Scientist: The target is a nucleotidyltransferase, and a small single-chain protein is the binder.
Target sequence: MFKQEVQNQIQQHYDKLISLGYNVVGVFLYGSQNYELDYSGSDVDSKAIILPTLNDIVFNRQPVSTTLDMGNGCLCDVKDIRKMFECFKKQNINFVELLFTQYYILNPIYEELFAPMLDNAEKIARYNNYASVNCMCGMAFEKYKALTYPYPSIVDKIEKYGCDPKQLHHILRLKDFIERYCNGESYRTILIPKNKDMLLDIKSNYHYELEYSKNLAKETCEWIKQYKQEYMENNPLEINTEAKDVMEKVMTNLITFSIKNEVCRNE
Starting binder sequence: MRPYYPGRNYRGRPMTREDRKEDNEDFLEYQKPYMSDEEYEDLKKFVEDFFEQFDWDDDDLDDDDFLDRYR

Computed backbone of the complex, before any changes:
């Protein structure tokens, strides 16, 4: 069910970026709202694609990659298109999901030039099968460390439960994801986990024993590691050159169009 | 069992492979007092096996709660 209040917040993120002077291509929701894993405490977070200036390119300035506070605990990850497309090529599921969200805003002047990214979302999501499964496995490992390590944001949860249940939630989600990805299901389908009721219960109503949680997380990470290794042994590396060409053409066309406009304004 | 602020090197830049190794070492040292020597060696092997398989940066691991870790 489409939630207008989520779209309104994405609009507010977009408006703030425009007011700060960013050359915005679009702002996209990422996170639990895209997986049907949201609950009454879920944040509305976004990622934004921006374009470099002529000076950024001529003087080889480091591409923008920064996180902005949007208020009320909500964040926007703002990246230069050159950096954002590197993230797509690395096949990080948290970046690729942007192409599948129903909650986004495109800058009207860039909409037609960006559209091929959305039209080819499934091909881009499978641009590099080995990069995809490697990323999922590495993410599971990082979640395992975060389960019991008292990072500043989770100290209260460590004191209350001995762990951060959100990390167990993520590890279990990654198991569902890698299994279905490797079985060839569409990315749009796998973004909605089959075990979502269990995952919601863990995140919003945690009641597991600490040792059970730690053992489940470790066993699940080991399973993901073995599954990835077997997949790579039994399946060849696949690079979708059409997806690569789409991404490169979209970036080139957007930057070219934007620089032409910049130069005309300064005349 | 006293919580403490770990020394993870997050400064708004991608973590290097050295930074990730240090983070893993901090994790292991934090866990050591809470387990037997045998359990610790098993955990250490598990962590080291993962580290040897992967060389990734912060962007490869970005998710819905990563940005909040150090806020």
Colleague: Every structure here is modelled, and every effect rests on how a structure prediction model rates the interface, not on a measurement.

Scientist: Is D64I + L67F, in the binder's last helix, a favourable change for binding the target?

Colleague: Neutral, by prediction: neither favourable nor harmful. Asp64 starts near the target's Tyr30 and Asp45 without a firm contact, and Ile64 packs against both and against the target's Leu75. Leu67 starts out packed on that same Leu75, but Phe67 hardly meets it. Perhaps the gain at one position offsets the loss at the other; the pair can't be separated. The working design stays as it is.

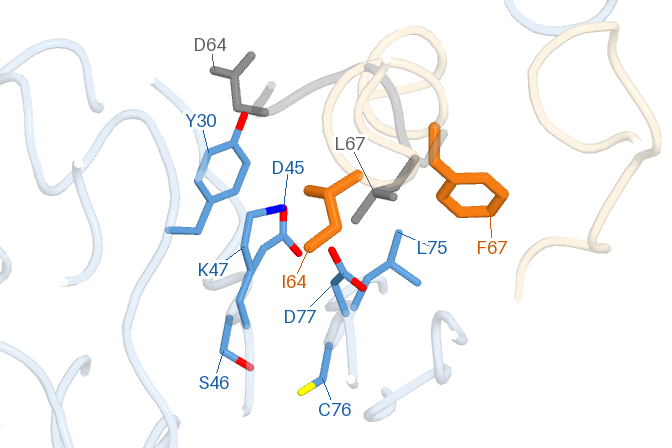
D64I + L67F, with the old side chains in gray, the new ones in orange and target residues including Tyr30, Asp45 and Leu75 in blue; the old binder is laid onto the new pose. The close-ups each come from a single predicted structure, whose polar contacts are dashed; a bond that most other predictions lack is treated as absent in the text.

Scientist: Compared with the working design, does the D59Y + D60E variant, in the loop before the last helix, have improved binding?

Colleague: Yes, predicted binding improves, and both substitutions are carried forward. Asp59 forms salt bridges with the target's Lys79 and Lys83; Tyr59 instead packs on Cys135, Gly138, Met139 and Glu142. Asp60 packs on Lys90 and bonds through its backbone to Asn92, whereas Glu60 forms salt bridges with Lys83 and Lys90. The pose also shifts, and the binder's Asp63 and Asp68 pick up salt bridges with Lys79 and Lys166. A likely reason is that the loop gains an aromatic contact while keeping a negative charge beside the lysines, though the two substitutions aren't tested apart.

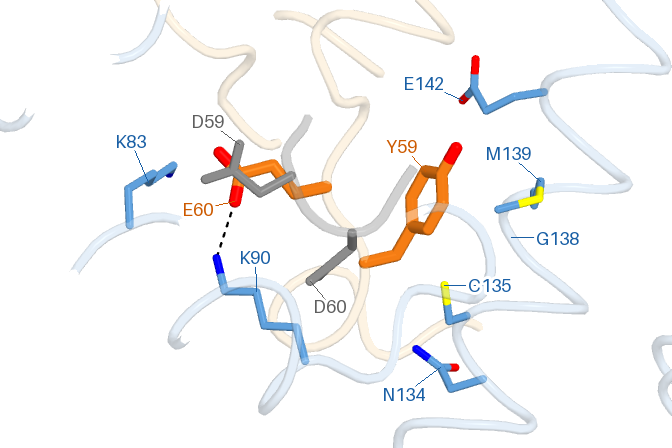
D59Y + D60E, shown near target residues including Lys83, Lys90, Cys135, Met139 and Glu142, with the old binder laid onto the new pose.

Scientist: Suppose Q31H, in the first helix, and R71K, at the chain's end, are introduced together. What happens to binding?

Colleague: It likely improves, according to the model, so both join the working design. Gln31 hydrogen-bonds to the target's Thr148; His31 keeps that bond and packs on Thr148 too. Arg71 packs on the target's Leu75, while Lys71 gives that up and only comes near Ser153. Elsewhere, the binder's Phe46 adds a contact with Phe141. The extra contact at His31 may help, but nothing here isolates it from R71K.

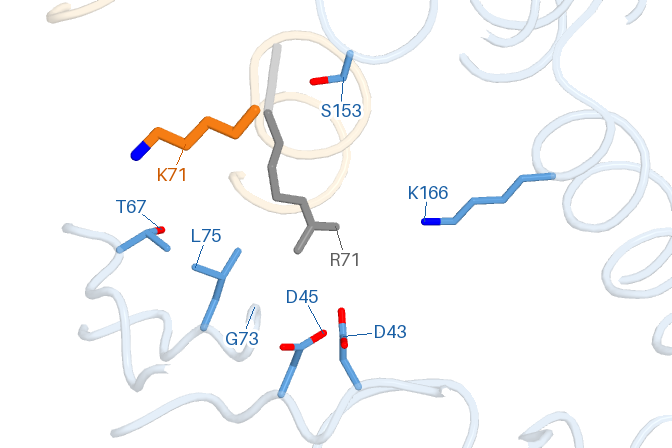
R71K, shown near target residues including Asp43, Leu75, Ser153 and Lys166.

Scientist: Does L61V + Y70F improve binding, or is it a liability? Leu61 is in the loop before the last helix, and Tyr70 is near that helix's end.

Colleague: It's a predicted liability, and the working design stands. Leu61 packs on the target's Glu142, and the shorter Val61 makes no lasting contact. Tyr70 packs on Tyr151 and Pro152 and bonds through its backbone to Ser153; Phe70 has none of these. Since a backbone bond goes as well, the end of the helix has probably moved, which is more than a missing hydroxyl would explain. The blame can't be divided between the two substitutions.

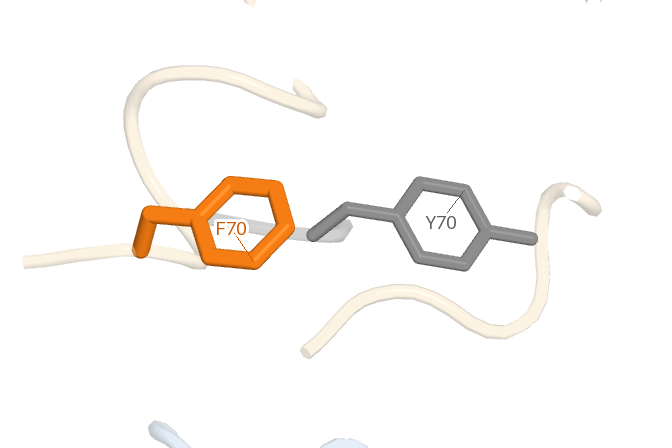
Y70F, with the old binder laid onto the new pose and no target residue close enough to be drawn.

Scientist: Is F46D + F50M, in the second helix, a favourable change?

Colleague: No, it is strongly unfavourable in the predictions, and neither substitution is kept. Phe46 packs on the target's Phe141, Tyr144, Lys218 and Glu222. Asp46 loses that packing and sits close to Glu222, a like charge. Phe50 packs on Cys137, Phe141, Cys221 and Lys225, of which Met50 keeps only the first two. The likely reason is lost aromatic surface, made worse by repulsion at position 46, but the two effects are mixed.

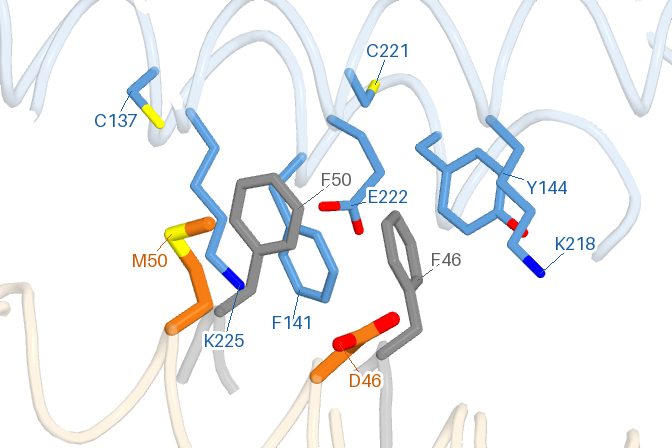
F46D + F50M, shown near target residues including Phe141, Tyr144, Lys218, Cys221 and Glu222.

Scientist: Compared with the working design, does the Y5N variant, in the opening loop, have improved binding?

Colleague: No, predicted binding is on a par, and Tyr5 stays. In the working design Tyr5 has no lasting contact with the target, and neither does Asn5. With nothing to lose there, a neutral result makes sense.

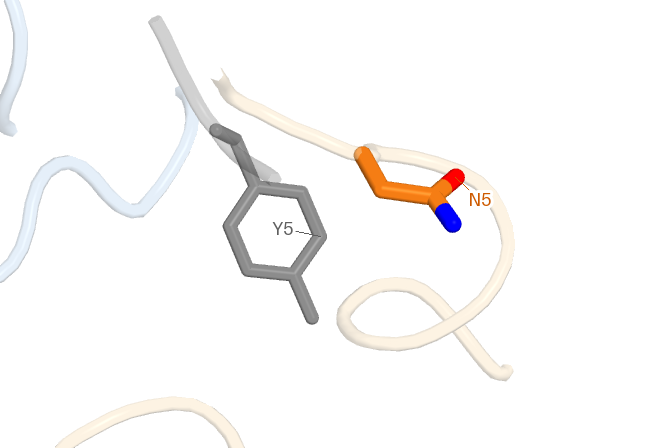
Y5N, with the old binder laid onto the new pose and no target residue close enough to be drawn.

Scientist: Suppose Y59F + Y70L is introduced. What happens to binding?

Colleague: It probably weakens, the model suggests, so the working design is unchanged. Phe59 keeps Tyr59's packing on the target's Cys135, Gly138 and Met139 but loses Glu142. Leu70 loses all that Tyr70 has: the packing on Tyr151 and Pro152 and the backbone bond to Ser153. The larger contact loss is at position 70, which may matter more, but the variant doesn't prove it.

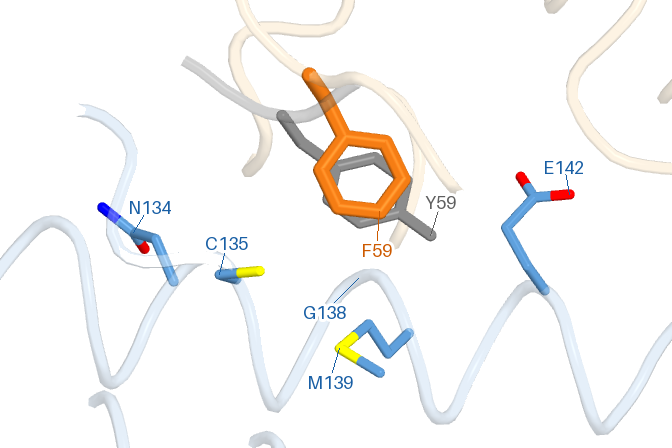
Y59F, shown near target residues including Cys135, Gly138, Met139 and Glu142.

Scientist: Does D58N + R69Y improve binding, or is it a liability? Asp58 is in the loop and Arg69 in the last helix.

Colleague: Neither; it's predicted to be neutral, and it isn't adopted. Position 58 lies near the target's Lys90 and Asn134 without a firm contact, before and after. Arg69 forms a salt bridge with Glu142 and both hydrogen-bonds to and packs on Tyr151. Tyr69 loses the salt bridge but packs on Ala146 and Tyr151, and its backbone still bonds to Ser153. The new packing may roughly pay for the lost charge pairing.

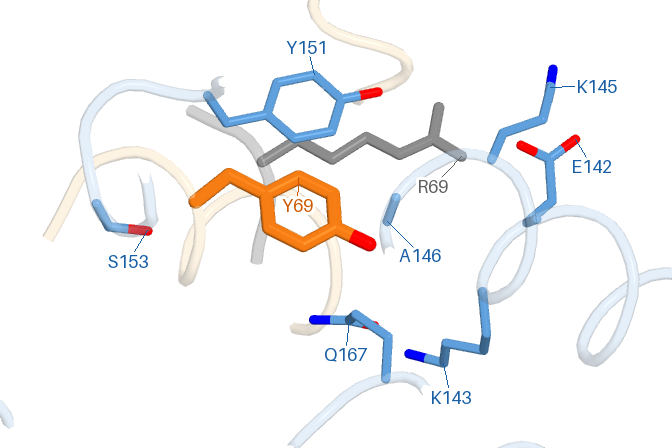
R69Y, shown near target residues including Glu142, Ala146, Tyr151 and Ser153.

Scientist: Is G7F + Y59V, one substitution in each of two loops, a favourable change?

Colleague: No, it's unfavourable by prediction, and the working design keeps Gly7 and Tyr59. Gly7 only comes near the target's Tyr149, while Phe7 gains packing on Pro152. Val59 keeps just Cys135 of Tyr59's four packing partners, losing Gly138, Met139 and Glu142. Valine is probably too small to cover that surface, and the new contact at Phe7 doesn't make up the difference.

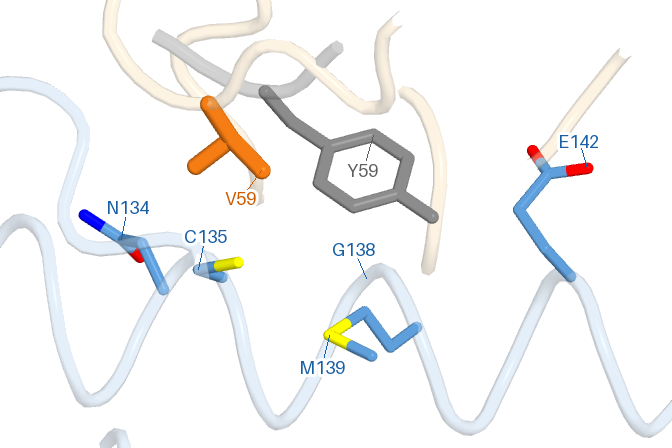
Y59V, shown near target residues including Cys135, Gly138, Met139 and Glu142.

Scientist: Compared with the working design, does the Y30A variant, in the first helix, have improved binding?

Colleague: No, predicted binding declines sharply, and Tyr30 stays. The binder's Tyr30 packs on the target's Tyr149 and Pro150, and Ala30 reaches neither. Arg69 also loses its side-chain bonds to Glu142. This substitution is alone, so the drop belongs to it: removing the aromatic ring likely empties a contact the interface depends on.

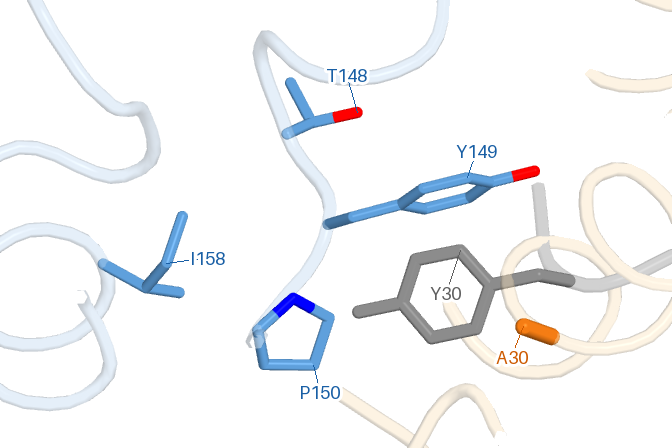
Y30A, shown near target residues including Thr148, Tyr149 and Pro150.

Scientist: Suppose F46K, in the second helix, and D64Y, in the last, are introduced together. What happens to binding?

Colleague: It would probably weaken greatly, the model indicates, and neither is adopted. Phe46 packs on the target's Phe141, Tyr144, Lys218 and Glu222, and Asp64 hydrogen-bonds to and packs on the target's Tyr30. For the variant, the model can't settle on a reliable placement, so no new contacts can be read. Swapping an aromatic ring for a positive charge near Lys218 may contribute, but the contacts can't confirm it or rule out D64Y.

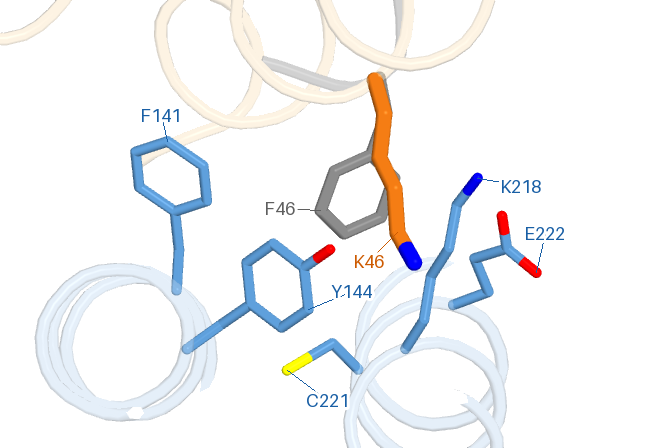
F46K, with the variant laid onto the earlier design's pose, near target residues including Phe141, Tyr144, Lys218 and Glu222.

Scientist: Does F54I, in the loop after the second helix, improve binding, or is it a liability?

Colleague: It improves predicted binding, and Ile54 enters the working design. Phe54 packs on the target's Cys137, Gly138 and Lys228; Ile54 keeps the first two and trades Lys228 for Phe141. Nearby, Phe50 gains Ala140 and Phe51 gains Phe141, while Phe46 loses Phe141 and Tyr59 loses Glu142. The smaller greasy side chain probably lets its neighbours pack better, and here the credit is F54I's alone.

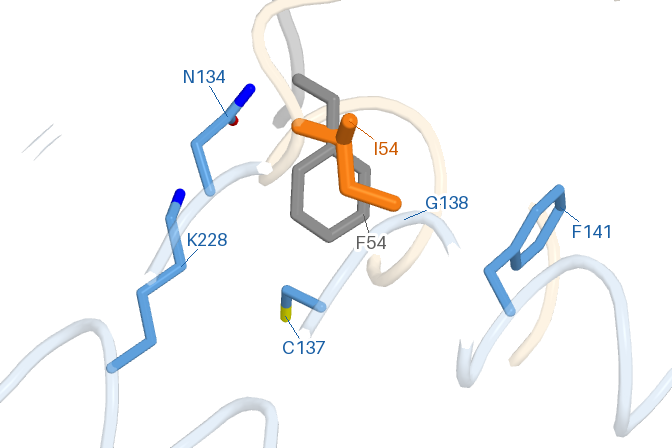
F54I, shown near target residues including Cys137, Gly138, Phe141 and Lys228.

Scientist: Is F50M + W56Y, in the second helix and the loop after it, a favourable change?

Colleague: No, unfavourable, on the model's evidence, and both original residues stay. Phe50 packs on the target's Cys137, Ala140, Phe141, Cys221 and Lys225, and Met50 keeps only Phe141 and Lys225. Trp56 packs on Phe141, but Tyr56 merely comes near Glu142. Both changes shrink the aromatic surface, which is the likely cause, with the shares unknown.

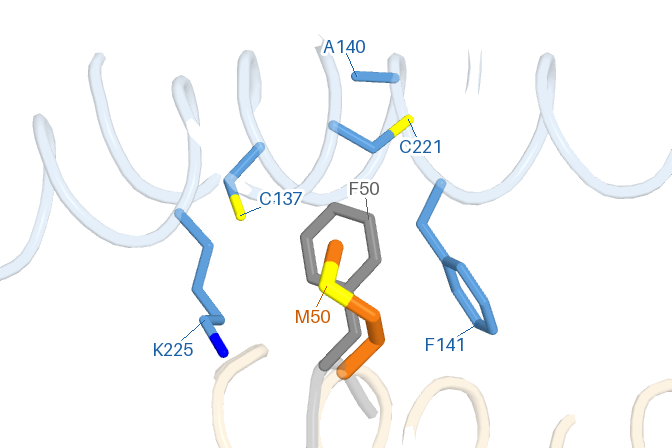
F50M, shown near target residues including Cys137, Ala140, Phe141, Cys221 and Lys225.

Scientist: Compared with the working design, does the Y30R + F46V variant, in the first and second helices, have improved binding?

Colleague: No, predicted binding declines by a large margin, so neither is kept. Arg30 only skirts the target's Tyr149 and loses Pro150. Val46 still packs on Tyr144 and Lys218 but not on Glu222. Phe27, in the first helix, also lets go of Tyr144 and Tyr149. Loss of the ring at position 30 is a plausible main cause, given Y30A alone, but F46V may add to it.

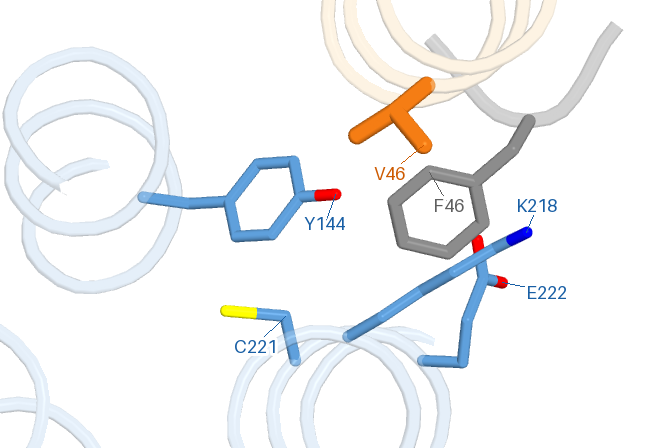
F46V, shown near target residues Tyr144, Lys218, Cys221 and Glu222.

Scientist: Suppose D57E, in the loop, is introduced. What happens to binding?

Colleague: Probably little change at all, by the model's estimate, and Asp57 stays. Both side chains lie near the target's Lys90 without a firm contact. The charge is the same, so a similar result is unsurprising.

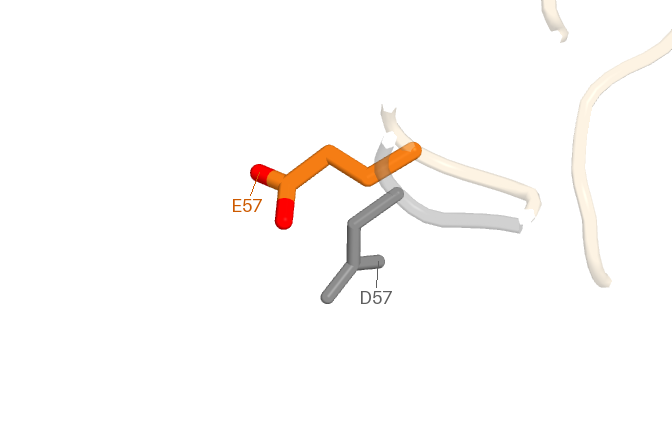
D57E, with no target residue close enough to be drawn.

Scientist: Which design is the best overall, then?

Colleague: The one with Ile54, which also carries Q31H, D59Y, D60E and R71K. It is predicted to be far better than the start.
Final binder sequence: MRPYYPGRNYRGRPMTREDRKEDNEDFLEYHKPYMSDEEYEDLKKFVEDFFEQIDWDDYELDDDDFLDRYK

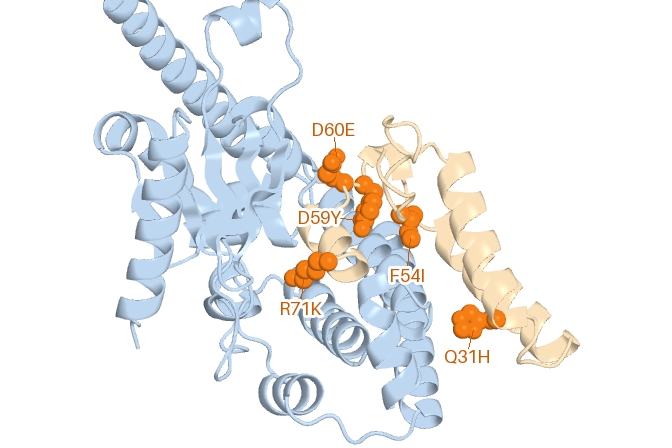
The whole final complex, with the target in pale blue, the binder in pale orange and the side chains that differ from the start as orange spheres.

Scientist: What does this target want from a binder?

Colleague: The predictions favor aromatic side chains against its greasy and aromatic surface. The clearest case is Tyr30, on the target's Tyr149 and Pro150: alanine alone costs a great deal. Phe46 and Phe50 look important around Phe141, Tyr144 and Cys221; every replacement tried there does worse, though always alongside another substitution. The same doubt applies to Tyr59, over Cys135, Gly138 and Met139, and to Tyr70, on Tyr151 and Pro152.

Bigger isn't always better, though. At position 54, isoleucine is favored over phenylalanine, and that result is isolated.

Charge should match the surroundings. An acidic residue at position 60 suits Lys83 and Lys90, though Glu60 was only tried together with Tyr59. An acidic residue at position 46 faces Glu222, and is best avoided. His31 keeps a bond to Thr148 and adds packing, but its benefit isn't separated from R71K.

Positions 5 and 57 tolerate the single substitutions tried, and the pairs at 64 with 67 and at 58 with 69 come out neutral. So the predictions favor keeping the aromatic contacts first, placing acids by the lysines, and expecting little from positions that hardly meet the target.